# Designing a minibinder against the ribonuclease P protein component from Bacteroidota

Target sequence: MKFDLKKSERIHHRDEIQMLFTKGKTFVDFPFRVIYLSVPKETEAVKIAVSIPKKKIKKAVDRNLLKRRTKEAYRLNKHSLKSAIAKQEFTLLIMFIFQSKEILPFMEIQDKINRILLRLEKLYGKTD

Starting binder: MSIEEIKARIAELKAQALEKFELWKEKWPDDDGDESLEDDNFQEAVALTQEIFELEDKLEALQ

Predicted starting complex, target first:
Amino acid sequence: MKFDLKKSERIHHRDEIQMLFTKGKTFVDFPFRVIYLSVPKETEAVKIAVSIPKKKIKKAVDRNLLKRRTKEAYRLNKHSLKSAIAKQEFTLLIMFIFQSKEILPFMEIQDKINRILLRLEKLYGKTD
Amino acid sequence: MSIEEIKARIAELKAQALEKFELWKEKWPDDDGDESLEDDNFQEAVALTQEIFELEDKLEALQ
């Protein structure tokens, strides 16, 4: 089982990000707002992006820290969701938007990311 | 706010968000990593979209 986060697992096409915001579904699990959208199947089952709003976290060093913690939390917990989506005929796009004004410790971020990924797995895993 | 006022505000916010997304896409090429997500136009588009989501939730609760 690989825990790396490849470039292909990140959303890097600007039209995909805009499509998330215009057509995506959303929920909140504080400190994250999650936007997600199924798209035509690609090689990767799941692709992610992370946004840390400047209105919430003013210093770039702090935003970079939170981005790194969020990506690491995803990297360590992504495999169950990826396996479930890989069985489907679509790719899942996910954006995590941080909503807290506080710099949260890694373990708290990991708990919330894991809960979010489990929720998404349940939403799509029942279509078998 | 009335139902009509909420709908009008959502339409206004959608137009503003679209403008910010287009300015953002014009400035940033694909495949530039996460740096484009720090752009002020992107940041504003996200904020506008979150406000749209909140108003849509409010509208659903009234109907």
């Amino acid at each position: 089982m690989k825990f790396d986060l490849k470039k292909s697992e990140r959303i890097h096409h600007r039209d995909e990000i805009q499509m998330l915001f215009t057509k995506g579904k959303t929920f909140v699990d504080f400190p994250f707002r999650v936007i997600y959208l199924s798209v035509p199947k690609e090689t990767e089952a799941v692709k992610i992006a992370v946004s840390i709003p400047k209105k919430k976290i003013k210093k770039a060093v702090d935003r970079n820290l939170l981005k790194r913690r969020t990506k690491e939390a995803y990297r360590l917990n992504k495999h169950s969701l990826k396996s479930a989506i890989a069985k489907q005929e679509f790719t899942l796009l996910i954006m995590f938007i941080f909503q807290s004004k506080e710099i949260l410790p890694f373990m708290e971020i990991q708990d919330k990311i894991n809960r979010i990924l489990l929720r998404l797995e349940k939403l799509y895993g029942k279509t078998d | 706010m009335s139902i009509e006022e909420i709908k009008a505000r959502i339409a206004e916010l959608k137009a503003q968000a679209l403008e910010k997304f287009e300015l953002w896409k014009e400035k940033w090429p694909d495949d530039d990593g996460d740096e484009s997500l720090e752009d002020d136009n992107f940041q504003e588009a996200v904020a506008l979209t979150q406000e749209i989501f909140e108003l849509e939730d409010k509208l659903e609760a009234l109907q």

Every structure and binding effect here was computed, not measured.

## Helix 3 and the loop

Round 1 changed the binder's Pro29 to Leu and Phe53 to Thr, and this variant was predicted to stick far worse than the starting reference. In helix 3, Phe53 had rested against the target's Thr26, Arg33 and Ile35, but the smaller Thr reached only Thr26. The loop also lost its backbone hydrogen bond from position 29 to target Arg14, and polar contacts with target Lys54 disappeared. Either mutation could have been responsible.

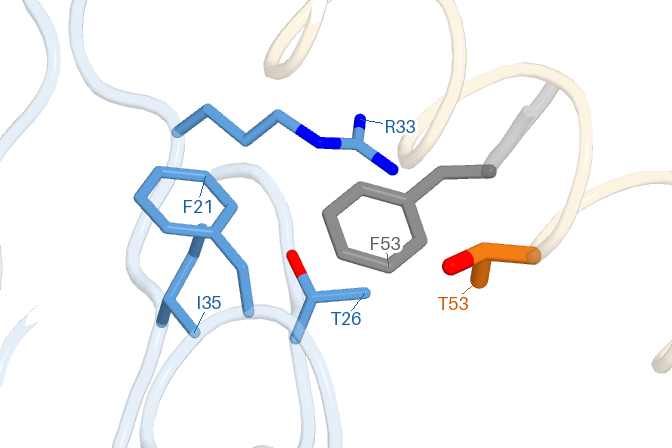
Phe53 to Thr near target Phe21, Thr26, Arg33 and Ile35, with the old side chain gray, the new one orange and target residues blue. The close-ups each come from a single predicted structure, whose polar contacts are dashed; the description keeps to bonds found in a majority of the models.

In round 2, Asp32 to Val with Gln50 to Leu boosted predicted affinity, and the pair became the reference. Both original residues had only grazed the target. Val32 nestled against target His12, His13, Arg14 and Ile17 and made a backbone hydrogen bond with His12, while Leu50 met target Arg33 and Ile97. Burying nonpolar surface plausibly helped at both sites.

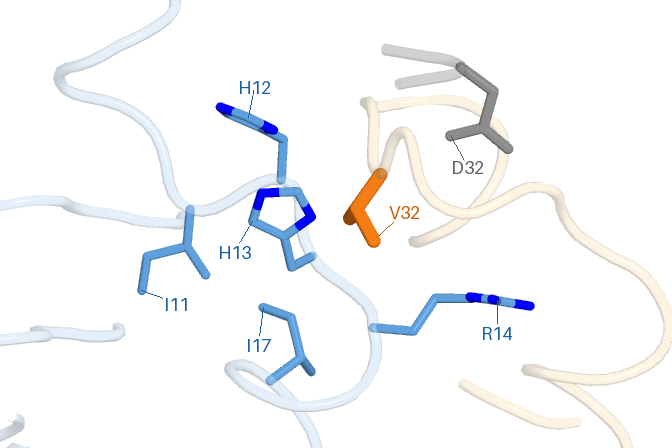
Asp32 to Val near target His12, His13, Arg14 and Ile17, with the old binder laid onto the new pose.

## Helix 1

For round 3's variant, Leu18 to Arg and Phe21 to Ile, modelled binding stayed about the same, so the reference stood. Binder position 18 had hardly been engaged, and Ile21 still touched the target's Gln18 and Phe21. An aromatic ring apparently was not essential there.

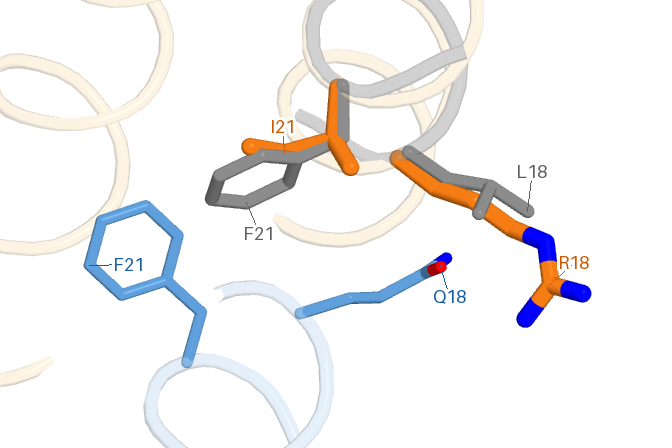
Phe21 to Ile and Leu18 to Arg beside target Gln18 and Phe21.

Round 4, Phe21 to Leu with Lys25 to Val, seemed to hurt predicted binding badly and was dropped. Lys25 had formed a salt bridge with target Asp15 and hydrogen bonds with Gln18 and Arg14. Short, uncharged Val merely leaned on Arg14. That looked like the larger loss, although Leu21 also let go of target Gln18.

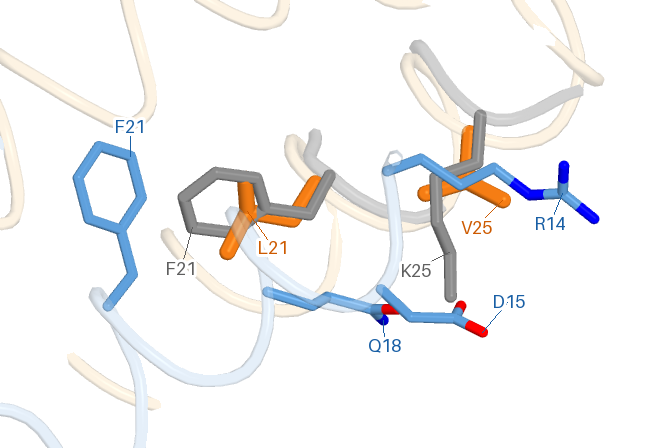
Lys25 to Val and Phe21 to Leu near target Arg14, Asp15, Gln18 and Phe21.

Round 5 combined Glu22 to Met, Lys25 to Arg, Leu50 to Ala and Phe53 to His, which lowered computed affinity sharply and was discarded. Met22 made no lasting contact. Arg25 kept the bridge to target Asp15 but lost Gln18 and brought like charge close to Arg14. Ala50 no longer reached target Ile97, and His53 gave up Arg33 and Ile35. Thinner helix 3 packing may have contributed, echoing round 1.

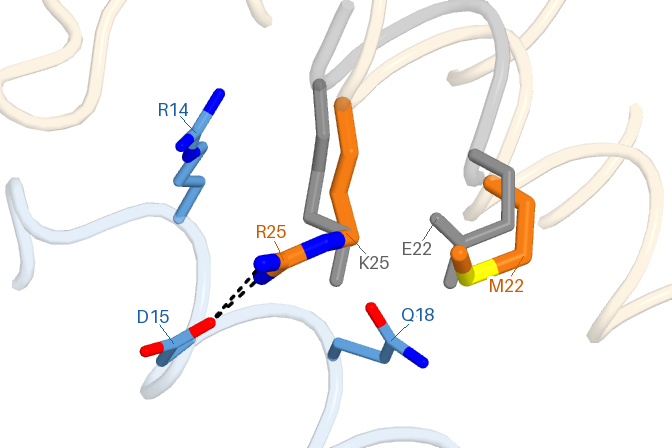
Lys25 to Arg and Glu22 to Met near target Arg14, Asp15 and Gln18.

## The binder's middle and the target's basic residues

In round 6, the binder bearing Glu38 to Asp and Gln43 to Asp was expected to stick worse than the reference and was set aside. Asp38, in helix 2, still paired with target Arg63 but no longer with Lys67. Asp43, in helix 3, kept a hydrogen bond to the backbone of target Lys54 but lost Pro53. Both replacements were shorter, suggesting that reach mattered as well as charge.

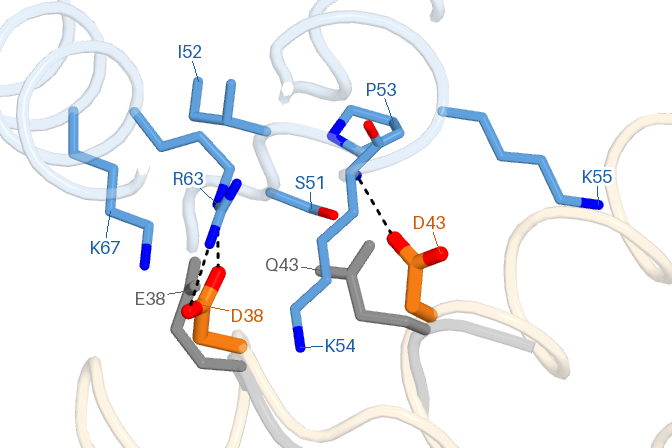
Glu38 to Asp and Gln43 to Asp near target Pro53, Lys54, Arg63 and Lys67.

Incorporating Asp31 to Gly and Val32 to Ser in round 7 reduced predicted affinity, leaving the reference in place. Gly31 removed a salt bridge to target Lys7. Ser32 hydrogen-bonded to the backbone of target Ile11 and His12 but abandoned Val's packing against His13, Arg14 and Ile17.

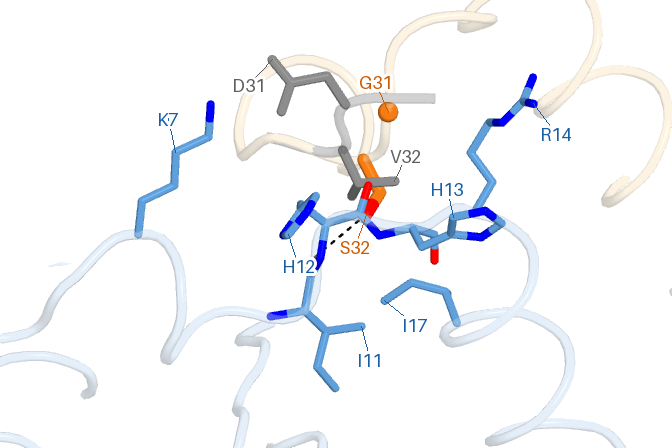
Val32 to Ser and Asp31 to Gly near target Lys7, Ile11, His12, His13, Arg14 and Ile17.

With round 8's Asp31 to Gly, Gly33 to Ser, Thr49 to Ser and Lys58 to Glu, modelled binding improved, giving a new reference. The contacts did not clearly explain why. Positions 33 and 58 stayed off the target, and Ser49 touched target Phe21 as Thr had. Elsewhere, binder Phe42 gained target Met95 and binder Phe53 gained target Phe21. Losing the bridge to target Lys7 was evidently tolerable, which pointed toward Ser32 as round 7's problem.

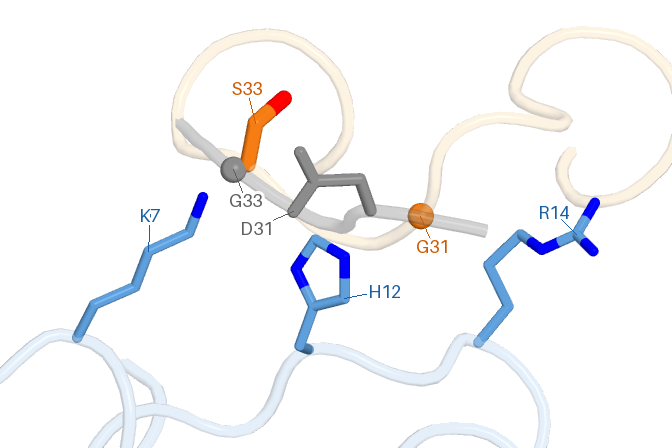
Asp31 to Gly and Gly33 to Ser near target Lys7, His12 and Arg14.

Round 9, Asp34 to Ser and Leu37 to Met in helix 2, seemed not to matter for predicted binding and was not kept. Ser34 gave up a salt bridge with target Lys71, while Met37 only brushed target Val50 and Met95. That bridge appeared dispensable, perhaps because water competes well for exposed charges.

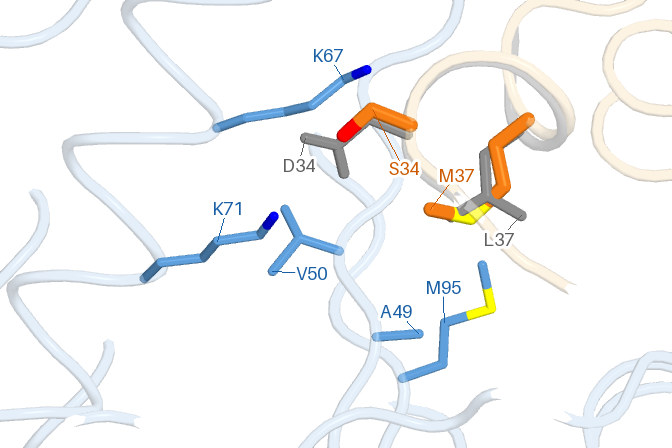
Asp34 to Ser and Leu37 to Met near target Val50, Lys67, Lys71 and Met95.

In round 10, Glu44 to Arg with Glu54 to Pro left computed affinity about level, and the reference stayed. These helix 3 glutamates had paired with target Lys55 and Arg33, respectively. Both bridges vanished, as did binder Asp57's bridge to Arg33, so these charges seemed to contribute little.

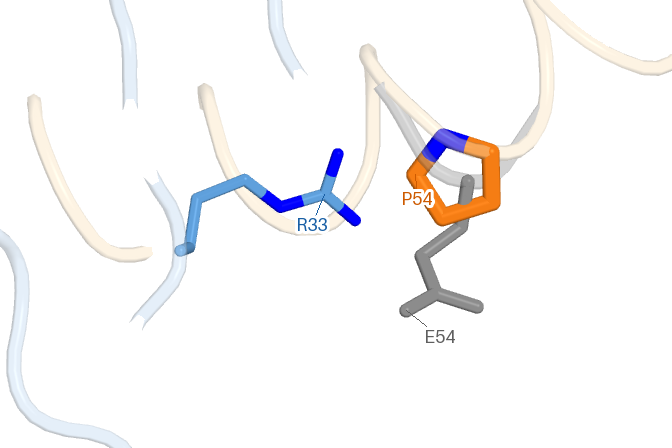
Glu54 to Pro beside target Arg33.

## The loop and the target's Ile11 to Ile17 stretch

The round 11 binder, bearing Lys25 to Arg and Val32 to His, was predicted to stick worse and was dropped. Arg25 retained Lys's contacts but again sat close to the like charge of target Arg14. His32 engaged target Ile11 and His12 while losing His13, Arg14 and Ile17. Repulsion, poorer packing or both could have accounted for the decline.

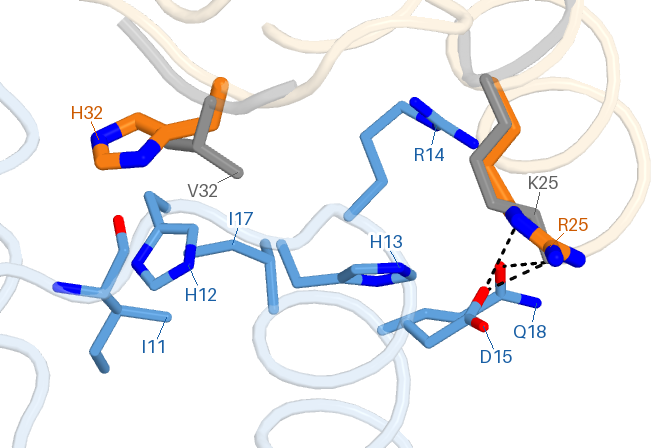
Val32 to His and Lys25 to Arg near target Ile11, His12, His13, Arg14, Asp15, Ile17 and Gln18.

Round 12 incorporated Leu18 to Phe, Glu22 to Met, Val32 to Ile and Leu37 to Asn, which reduced expected affinity and was not adopted. Binder positions 18 and 22 remained marginal, and Asn37 added a hydrogen bond to the backbone of target Val50. However, Ile32 lost target His13 and Arg14, and binder Trp28 lost its backbone hydrogen bond to Arg14, hinting at a less well seated loop.

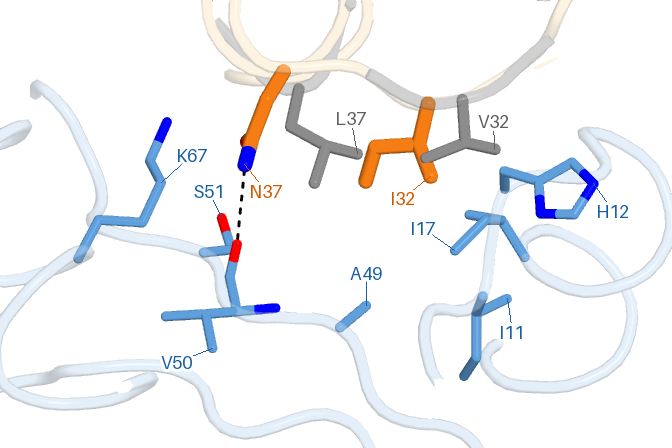
Val32 to Ile and Leu37 to Asn near target His12, Ile17 and Val50.

For round 13's Val32 to Ile and Phe53 to Tyr, modelled binding deteriorated, so the reference held. This time Ile32 kept all of Val's partners and added target Ile11. Tyr53 preserved the ring's packing and hydrogen-bonded to the backbone of target Phe21. The contacts therefore did not explain the decline.

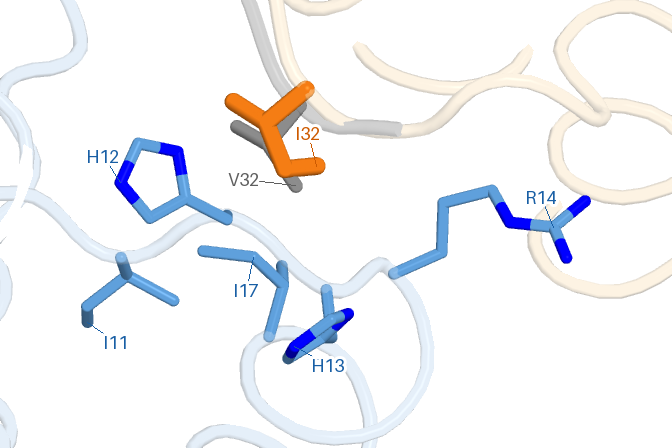
Val32 to Ile near target Ile11, His12, His13, Arg14 and Ile17.

## Helices 1 and 3 around the target's Phe21 and Arg33

Round 14, Glu44 to Asp and Glu54 to Gln, seemed to make little difference to predicted binding and was not carried forward. The salt bridges to target Lys55 and Arg33 disappeared again, supporting round 10's suggestion that neither was needed.

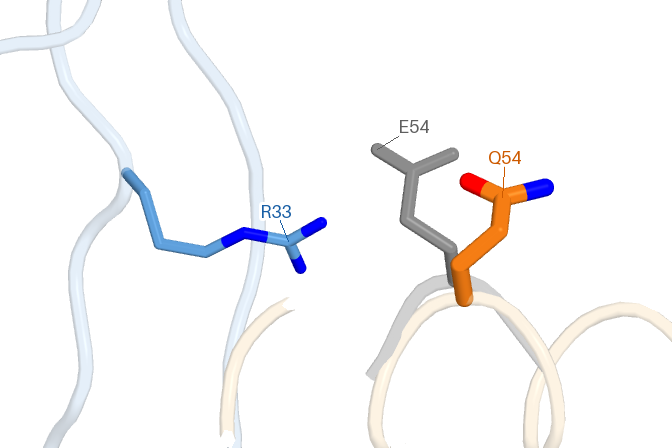
Glu54 to Gln beside target Arg33.

In round 15, Phe21 to Trp, Lys25 to Tyr, Val32 to Ser and Ser49 to Val greatly lowered computed affinity and were discarded. Trp21 traded target Gln18 for Ile17, and Val49 still touched target Phe21. Tyr25 lost target Asp15 and Gln18, while Ser32 was left with only a hydrogen bond to the backbone of target Ile11. Weakening helix 1 and the loop together was a plausible cause.

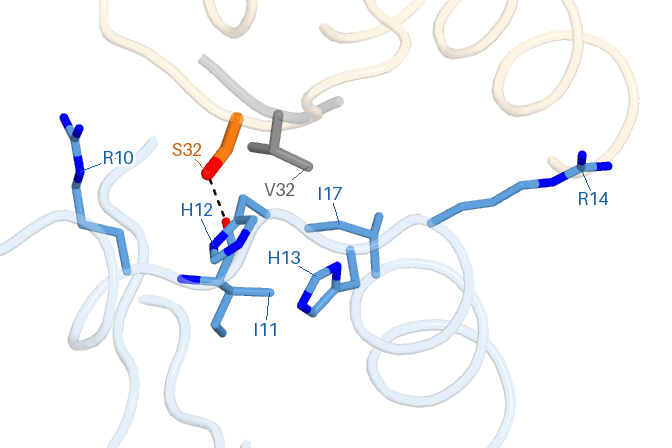
Val32 to Ser near target Ile11, His12, His13, Arg14 and Ile17.

Round 16's binder, bearing Phe42 to Tyr and Ser49 to Tyr, was predicted to stick better and became the reference. Phe42 had lain against target Ile17, Phe21 and Met95, whereas Tyr42 hydrogen-bonded to target Ser51 instead. The larger Tyr49 covered target Thr22 as well as Phe21, and binder Gln43 gained a hydrogen bond to the backbone of target Ile52. Neither tyrosine was tested alone, so the credit could not be divided.

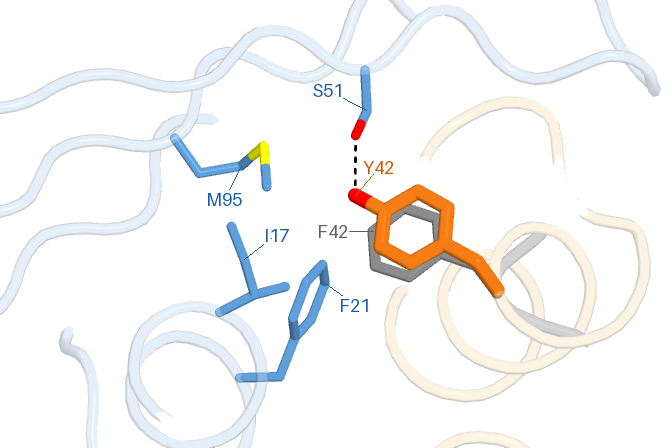
Phe42 to Tyr near target Ile17, Phe21, Ser51 and Met95.

## The whole interface

The round 16 design was the best overall, predicted to bind far better than the start and with a confidently modelled interface. It carried Asp31 to Gly, Asp32 to Val, Gly33 to Ser, Phe42 to Tyr, Thr49 to Tyr, Gln50 to Leu and Lys58 to Glu.

Final binder: MSIEEIKARIAELKAQALEKFELWKEKWPDGVSDESLEDDNYQEAVALYLEIFELEDELEALQ

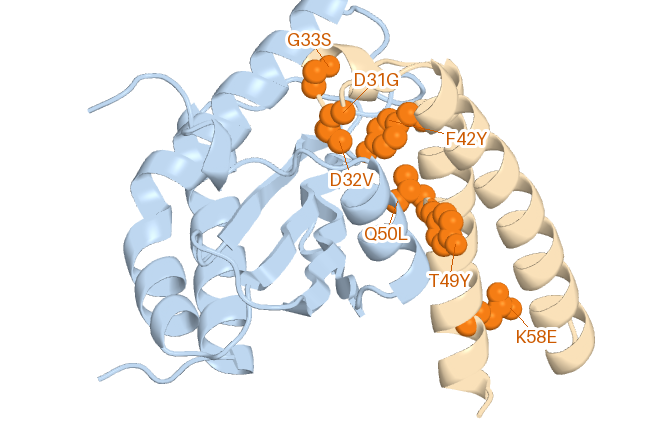
The final complex, with the target pale blue, the binder pale orange and side chains that differ from the start as orange spheres.

Because mutations always came in groups, the preferences at single positions are inferences. Around the target's His12 to Gln18 stretch, the predictions favored compact, nonpolar Val at binder position 32 and Lys at 25, reaching target Asp15 and Gln18. Across the target's Phe21, Thr22, Thr26, Arg33, Ile35 and Ile97, they favored substantial packing side chains: Tyr49, Leu50 and Phe53. Near the target's Ser51 to Lys54, Arg63 and Lys67, they favored the hydroxyl of binder Tyr42 and the reach of Glu38 and Gln43.

Salt bridges from binder positions 31, 34, 44 and 54 looked optional. The predictions argued against shortening positions 38 and 43 together, shrinking 50 or 53, and replacing Lys25 or Val32, even with close relatives such as Arg and Ile.